Mutating a nanobody against a streptococcal MerR-family regulator

The nanobody covers a mostly helical surface of a MerR-family transcriptional regulator from Streptococcus, where a cluster of arginines and lysines lies beside polar residues, two glutamates and two aromatic rings. All structures and binding changes here come from computer prediction rather than laboratory measurement.

Target: MDKYTLQKHISLRIRYLRKQKKMTQWELNKKANLGINYIYNIENKNLNIKLETLEKIIIALEVAEAEFFNFLNQEADSEITKTFEQISELPISKRRKLLDAINLILETLEQ

Starting nanobody: QVQLQESGGGLVQAGGSLRLSCAASGSSVSDLDATWYRQAPGKQREWVATMSVEGKTHYASSVEGRFTLSRDNAKNTVYLQMNSLKPEDTAVYYCNLEGEFEDYWGQGTQVTVSS

Co-folded model of the target and the binder:
Amino acid sequence: MDKYTLQKHISLRIRYLRKQKKMTQWELNKKANLGINYIYNIENKNLNIKLETLEKIIIALEVAEAEFFNFLNQEADSEITKTFEQISELPISKRRKLLDAINLILETLEQ
Amino acid sequence: QVQLQESGGGLVQAGGSLRLSCAASGSSVSDLDATWYRQAPGKQREWVATMSVEGKTHYASSVEGRFTLSRDNAKNTVYLQMNSLKPEDTAVYYCNLEGEFEDYWGQGTQVTVSS
């Protein structure tokens, strides 16, 4: 069972992405145009975050909103998810050809 | 778990120098961003300086040019060198290390700068 509130999950996600981008709390504060210690309070004191402020943070982290909230897709097979994303980025004609090939392979494996 | 112990505080005359130490156990200082905060009586805690894992440093404008962060990975210790001290630098100084889920804090060390 997940023991964390959504607010705690968001604070953990901010911390994770900030560290992945090699940013200090100070640097994220500055980039998101927030008051000093704002990121510290979010990450350590479970500060209640307005949606407007969260949007500034997501923009400053340079990630899409879908990527920021990816932590909500719990326990999905990451290789399958990554492959699905790659397929979705293909032009429609190439995507169709690839899916046709995959389906043929799957039919063969059923045997 | 991670534990921090600050040391090196004391009484010093204005214009003097002190070096604060923050010794860590339970984790390596090379793996965690380090920050010094200070708190004077009756005031809110004030950010002083931060060192990232990569070695980038940032300083509050009130201390820039006078204070220097460094670390010694062999001793698992972060240092704050404080030069040209002023009475307004009088405070309890706290070391902070950024963990994966939350920060770790020491108990603080008193710095008193007399005029």
């Amino acid at each position: 069972m997940d023991k964390y509130t959504l607010q705690k999950h968001i604070s953990l996600r901010i911390r994770y992405l900030r560290k992945q981008k090699k940013m200090t709390q100070w640097e994220l504060n500055k980039k998101a145009n927030l008051g000093i210690n704002y990121i510290y309070n979010i990450e350590n004191k479970n500060l209640n975050i307005k949606l407007e402020t969260l949007e500034k943070i997501i923009i400053a982290l340079e990630v899409a909103e879908a990527e920021f909230f990816n932590f909500l897709n719990q326990e999905a097979d990451s290789e399958i998810t990554k492959t699905f994303e790659q397929i979705s980025e293909l032009p429609i004609s190439k995507r169709r050809k690839l899916l046709d090939a995959i389906n043929l392979i799957l039919e063969t494996l059923e045997q | 778990q991670v534990q921090l112990q600050e040391s090196g505080g004391g009484l010093v005359q204005a214009g003097g120098s002190l070096r604060l130490s923050c010794a860590a156990s339970g984790s390596s200082v090379s793996d965690l961003d380090a920050t010094w905060y200070r708190q004077a009586p009756g005031k809110q805690r004030e950010w002083v300086a931060t060192m990232s894992v990569e070695g980038k440093t940032h300083y509050a404008s009130s201390v820039e040019g006078r204070f220097t962060l460094s670390r010694d990975n062999a001793k698992n210790t972060v240092y704050l060198q404080m030069n040209s001290l002023k009475p307004e630098d009088t405070a309890v100084y706290y070391c902070n290390l950024e963990g994966e889920f939350e920060d770790y804090w020491g108990q603080g060390t008193q710095v008193t700068v007399s005029s």

Residues are numbered sequentially along each chain, not by an antibody scheme. At the start, the nanobody's CDR3 loop meets target Arg15, Arg18, Lys19 and Asn44, while CDR2 meets target Lys22, Thr24, Trp26 and Glu27. Framework residues rest against target Trp26 and Tyr40.

Mutant 1. K56G removes a CDR2 lysine that forms a salt bridge with target Glu27, and E102P replaces a CDR3 glutamate that grazes target Arg15 and Asn44. The pair is expected to hurt binding. No reliable pose emerges; the lost charge pair or proline's backbone constraint could be responsible.

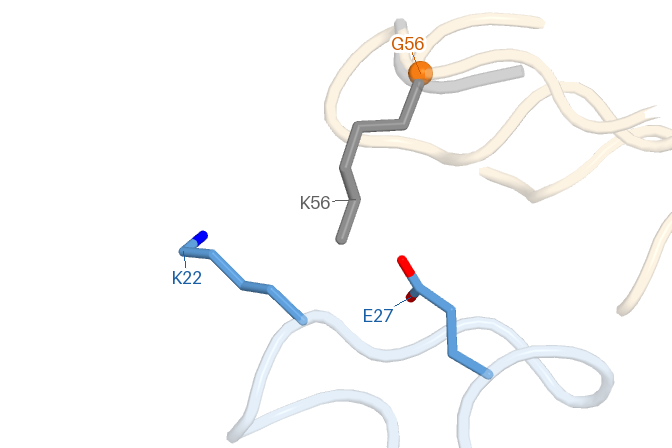
K56G is overlaid on the earlier pose, with the old side chain gray, the new residue orange and target Lys22 and Glu27 blue. The close-ups each come from a single predicted structure, whose polar contacts are dashed; the text goes by what most predictions agree on, which may be fewer bonds.

Mutant 2. E54L replaces a CDR2 glutamate paired with target Lys22, and G99K a CDR3 glycine whose backbone hydrogen-bonds to target Arg15. The mutant is predicted to bind more weakly. Its placement is uncertain, but both mutations make the nanobody more positive near basic target residues, which is probably unfavorable.

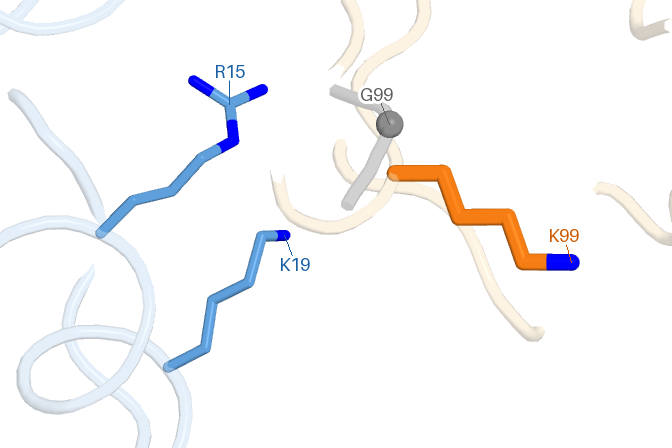
G99K is overlaid on the earlier pose beside target Arg15 and Lys19.

Mutant 3. D103E lengthens a CDR3 aspartate that forms a salt bridge with target Arg15 and hydrogen bonds with target Asn44. It is expected to reduce affinity, and yields no dependable pose. Because the charge is unchanged, the shorter reach of aspartate appears to matter.

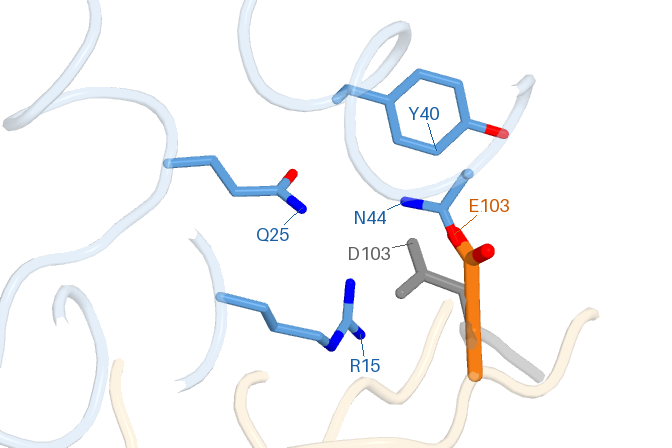
D103E is overlaid on the earlier pose among target Arg15, Gln25, Tyr40 and Asn44.

Mutant 4. S52G alters a CDR2 serine that brushes target Thr24, E102L a peripheral glutamate, and D103S the partner of target Arg15 and Asn44. The combination is predicted to be harmful. Its contacts cannot be assigned, and the lost Asp103 salt bridge is only one plausible cause.

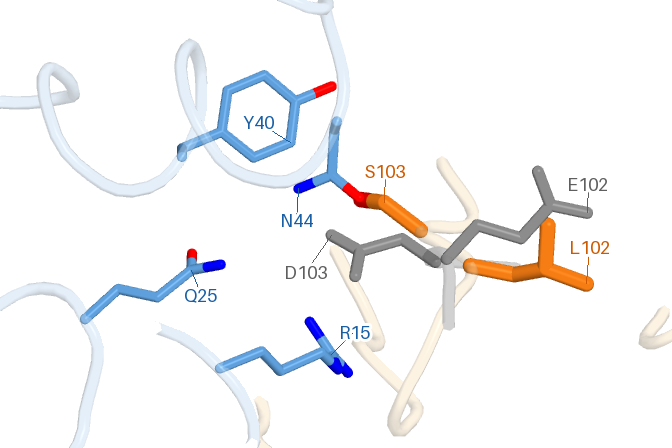
D103S and E102L appear with target Arg15, Gln25, Tyr40 and Asn44.

Mutant 5. N96Y, G99R and E102Q change three CDR3 residues: Asn96 lightly touches target Tyr40, Gly99 bonds to target Arg15, and Glu102 skirts the site. Together they are expected to hurt. No convincing complex results, perhaps because the new arginine lies near the target's own positive charges.

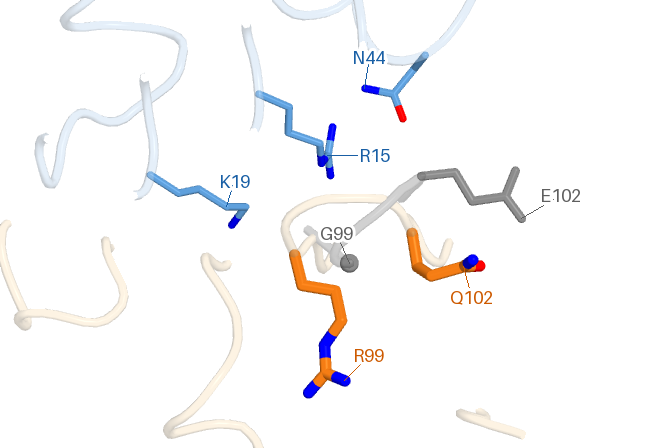
G99R and E102Q are overlaid on the earlier pose near target Arg15, Lys19 and Asn44.

Mutant 6. G99Y alone puts an aromatic ring on the residue whose backbone bonds to target Arg15. The mutant is predicted to bind more weakly, with no settled pose. Tyrosine is uncharged, so bulk may be a problem in its own right here.

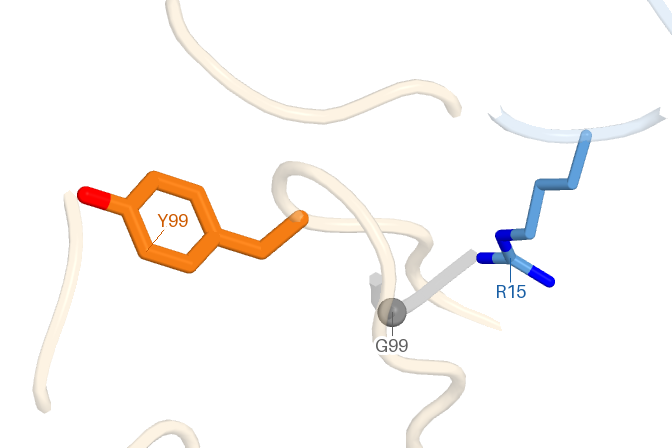
G99Y appears beside target Arg15.

Mutant 7. K56R exchanges the lysine paired with target Glu27 for another basic residue. It is expected to enhance affinity greatly. Arg56 keeps the salt bridge and adds a hydrogen bond to the backbone of target Lys22, probably because its broad guanidinium group can serve two acceptors at once. This mutant replaces the starting design as the running best.

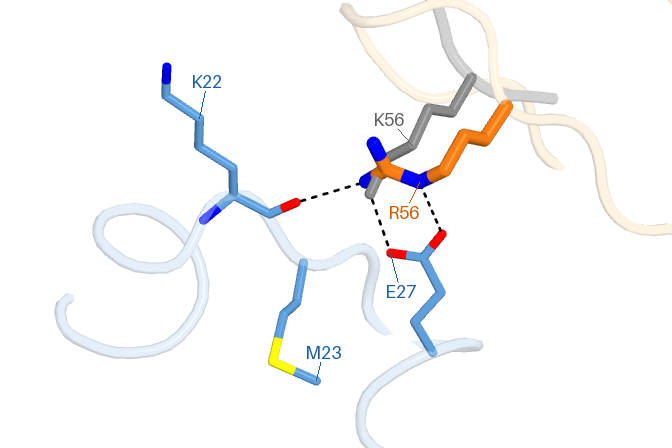
K56R appears with target Lys22, Met23 and Glu27.

Mutant 8. F101Y adds a hydroxyl to a CDR3 ring that grazes target Arg15, while D103E extends the aspartate bonded to target Arg15 and Asn44. The mutant is predicted to bind much more weakly than the running best. Glu103 still bonds to Asn44 but loses the salt bridge, and nanobody Glu54 stops packing against target Lys22. New contacts elsewhere, including nanobody Asp33 with target Lys19, apparently cannot compensate. As in mutant 3, the longer acid seems to fit poorly.

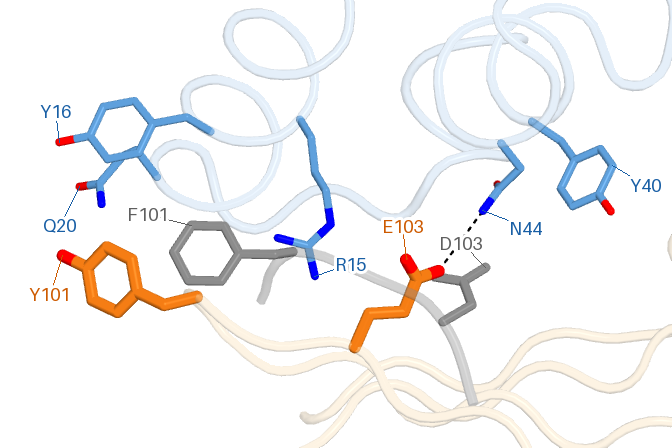
D103E and F101Y appear with target Arg15, Tyr16, Tyr40 and Asn44.

Mutant 9. R56A removes the arginine linking target Lys22 and Glu27, while G99P and F101R alter two neighbors of target Arg15. The set is predicted to be very harmful, and gives no reliable pose. Any of the three could contribute: alanine cannot make arginine's bonds, proline restricts the loop, and Arg101 brings positive charge toward a basic patch.

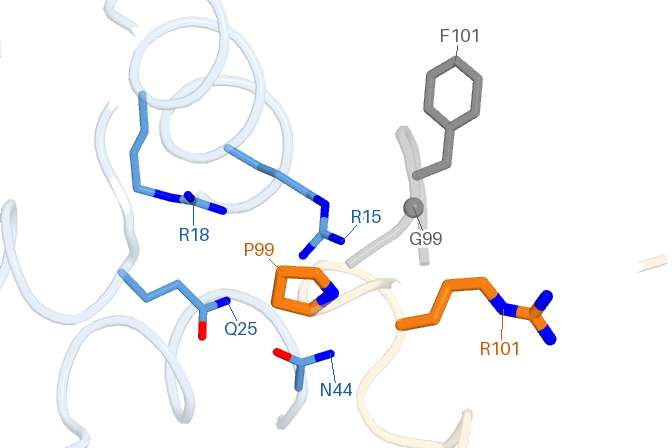
G99P and F101R are overlaid on the earlier pose near target Arg15, Arg18, Gln25 and Asn44.

Mutant 10. G99N, F101L and D103S replace residues that meet target Arg15 through a backbone hydrogen bond, a light touch and a salt bridge, respectively. They are expected to reduce affinity sharply. The pose is unresolved, although the loss of Asp103 is again a reasonable suspect.

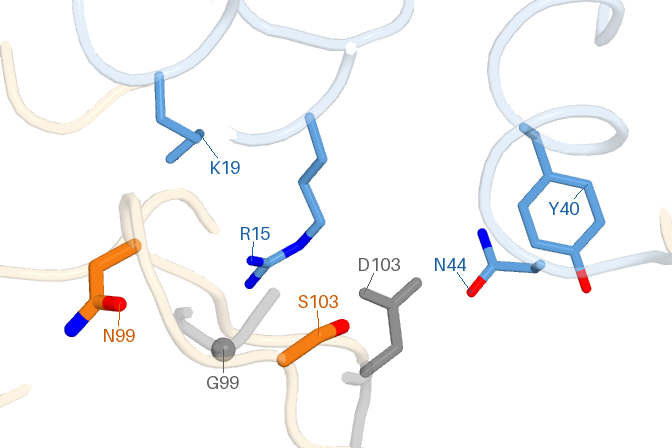
D103S and G99N appear with target Arg15, Lys19, Tyr40 and Asn44.

Mutant 11. E98I replaces a CDR3 glutamate that forms salt bridges with target Arg15, Arg18 and Lys19, and F101I replaces the ring beside Arg15. The pair is expected to hurt considerably. Ile98 makes a backbone hydrogen bond to target Lys19 and rests on target Gln25, while Ile101 meets target Leu12. Nanobody Asp33 picks up target Arg18, but nanobody Glu100 loses its bond to Arg15. The new packing probably cannot replace an acid within the basic cluster.

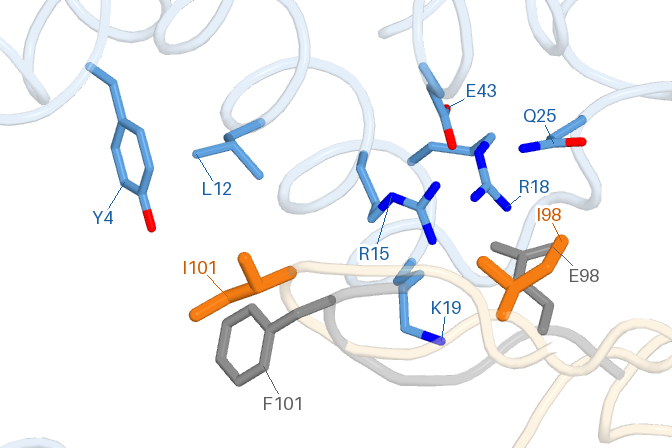
E98I and F101I appear with target Leu12, Arg15, Arg18, Lys19 and Gln25.

Mutant 12. E98D shortens that same acid, E100T changes a residue whose backbone bonds to target Arg15, and E102K reverses a charge at the fringe of Arg15. The mutant is predicted to bind more tightly. Asp98 keeps the salt bridges and adds a backbone hydrogen bond to target Lys19, whereas Thr100 and Lys102 make only glancing contact. Nanobody Asp33 engages target Arg18 and Thr24, and Asp103 bonds to target Gln25, though nanobody Tyr37 leaves target Tyr40. The shorter acid may seat the loop better, but its effect is not isolated. All three mutations join the running best.

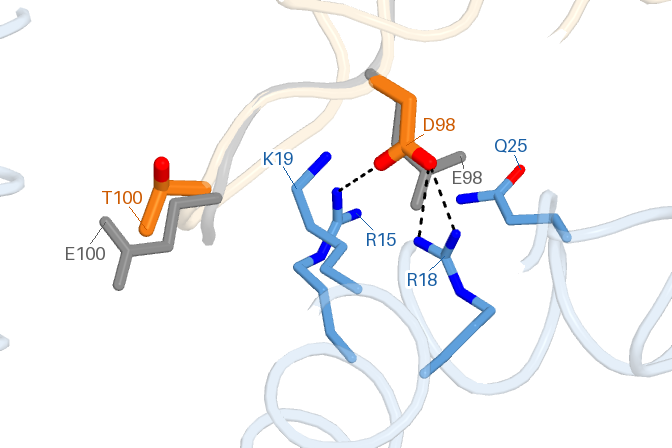
E98D and E100T appear with target Arg15, Arg18, Lys19 and Gln25, with the old nanobody overlaid on the new pose.

Mutant 13. D98Y and D103N neutralize the CDR3 acids paired with the target's basic cluster, and F101H changes a ring that brushes target Leu12 and Arg15. The mutant is predicted to bind far more weakly. It has no trustworthy pose, plausibly because the loop loses its charged anchors.

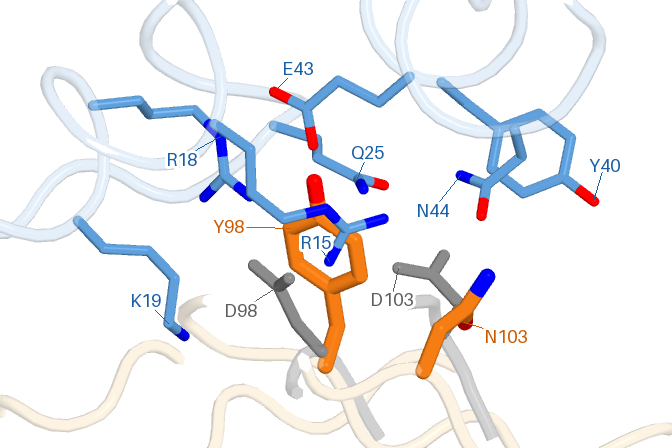
D98Y and D103N are overlaid on the earlier pose near target Arg15, Arg18, Lys19 and Asn44.

Mutant 14. L32M changes a CDR1 leucine that grazes target Lys19, and G99D replaces the glycine bonded to target Arg15. The pair is expected to help. Asp99 preserves the backbone bond, while Met32 makes no lasting target contact. Nanobody Asp33 gains a salt bridge with target Lys19, and the Lys102 backbone bonds to Arg15. Position 99 therefore need not be glycine. A small acid may suit the positive surroundings even without its own salt bridge, although Met32 could contribute indirectly. Both mutations are carried forward.

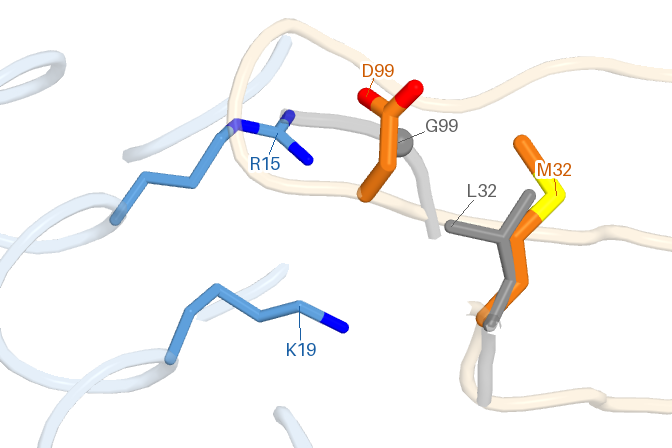
G99D and L32M appear with target Arg15 and Lys19.

Mutant 15. E54V replaces the glutamate lying against target Lys22, and H58W enlarges a CDR2 histidine that rests on target Trp26 and Glu27 and hydrogen-bonds to the latter. The pair is predicted to be very harmful. Val54 scarcely reaches Lys22, and Trp58 keeps the packing without the hydrogen bond. Either loss could explain the result.

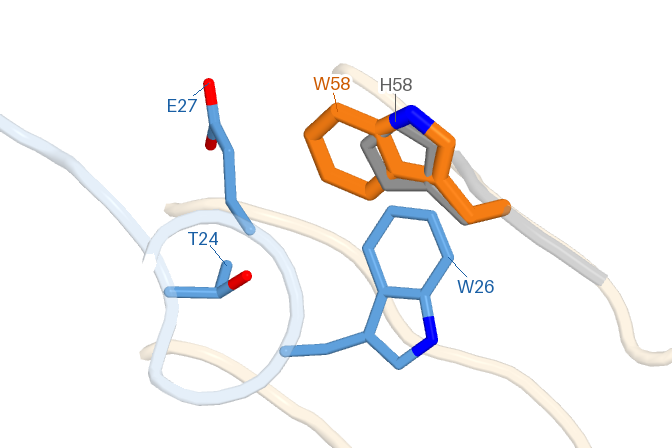
H58W appears with target Thr24, Trp26 and Glu27, with the old nanobody overlaid on the new pose.

Mutant 16. R56W substitutes an aromatic ring for the arginine bonded to target Glu27 and the Lys22 backbone. It is expected to reduce affinity greatly, and no dependable pose is found. The benefit of arginine thus seems to come from charge and hydrogen bonding rather than size.

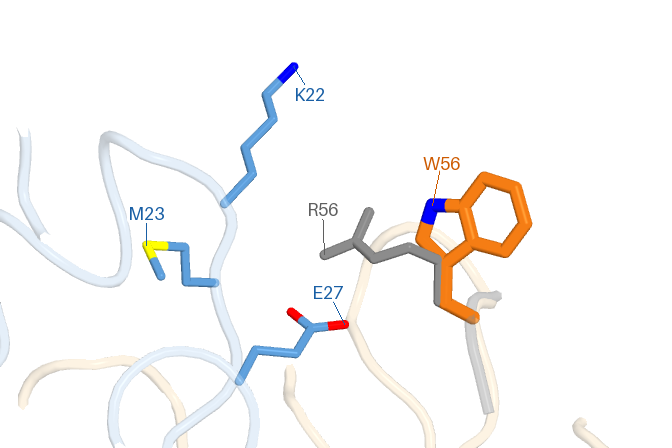
R56W is overlaid on the earlier pose beside target Lys22, Met23 and Glu27.

The best design overall is mutant 14, which carries L32M, K56R, E98D, G99D, E100T and E102K. It is predicted to bind much more tightly than the starting nanobody, though confidence in its modelled interface is only moderate.

Final nanobody: QVQLQESGGGLVQAGGSLRLSCAASGSSVSDMDATWYRQAPGKQREWVATMSVEGRTHYASSVEGRFTLSRDNAKNTVYLQMNSLKPEDTAVYYCNLDDTFKDYWGQGTQVTVSS

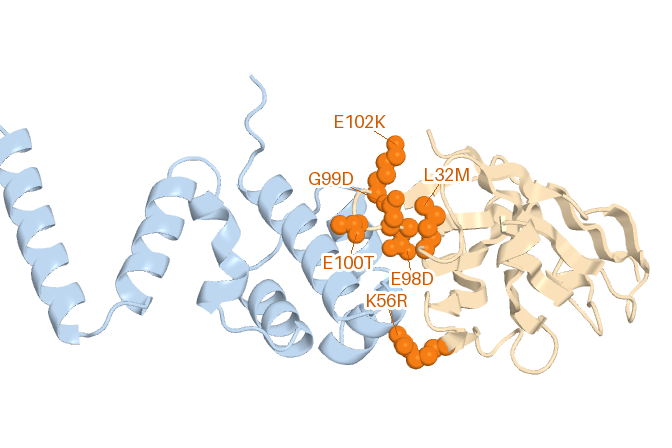
The final complex shows the target in pale blue and the nanobody in pale orange, with mutated side chains as orange spheres.

Against this target, the predictions favor short acids facing Arg15, Arg18 and Lys19. Nanobody Asp33, Asp98 and Asp103 supply the salt bridges, Asp99 contributes a backbone bond, and Asp103 also bonds to target Gln25 and Asn44. Opposite target Glu27 they favor arginine at nanobody position 56, the only gain traced to a single mutation. Nanobody Glu54 and His58 appear worth keeping, while Trp47, Thr50 and Trp105 provide untested packing against target Trp26, Thr24 and Tyr40, respectively.

The predictions disfavor a longer acid at nanobody position 103, tyrosine at 99 and tryptophan at 56. Less directly, the combined mutants argue against neutralizing 98 or 103, placing a positive charge at 99, or cutting back the side chain at 56.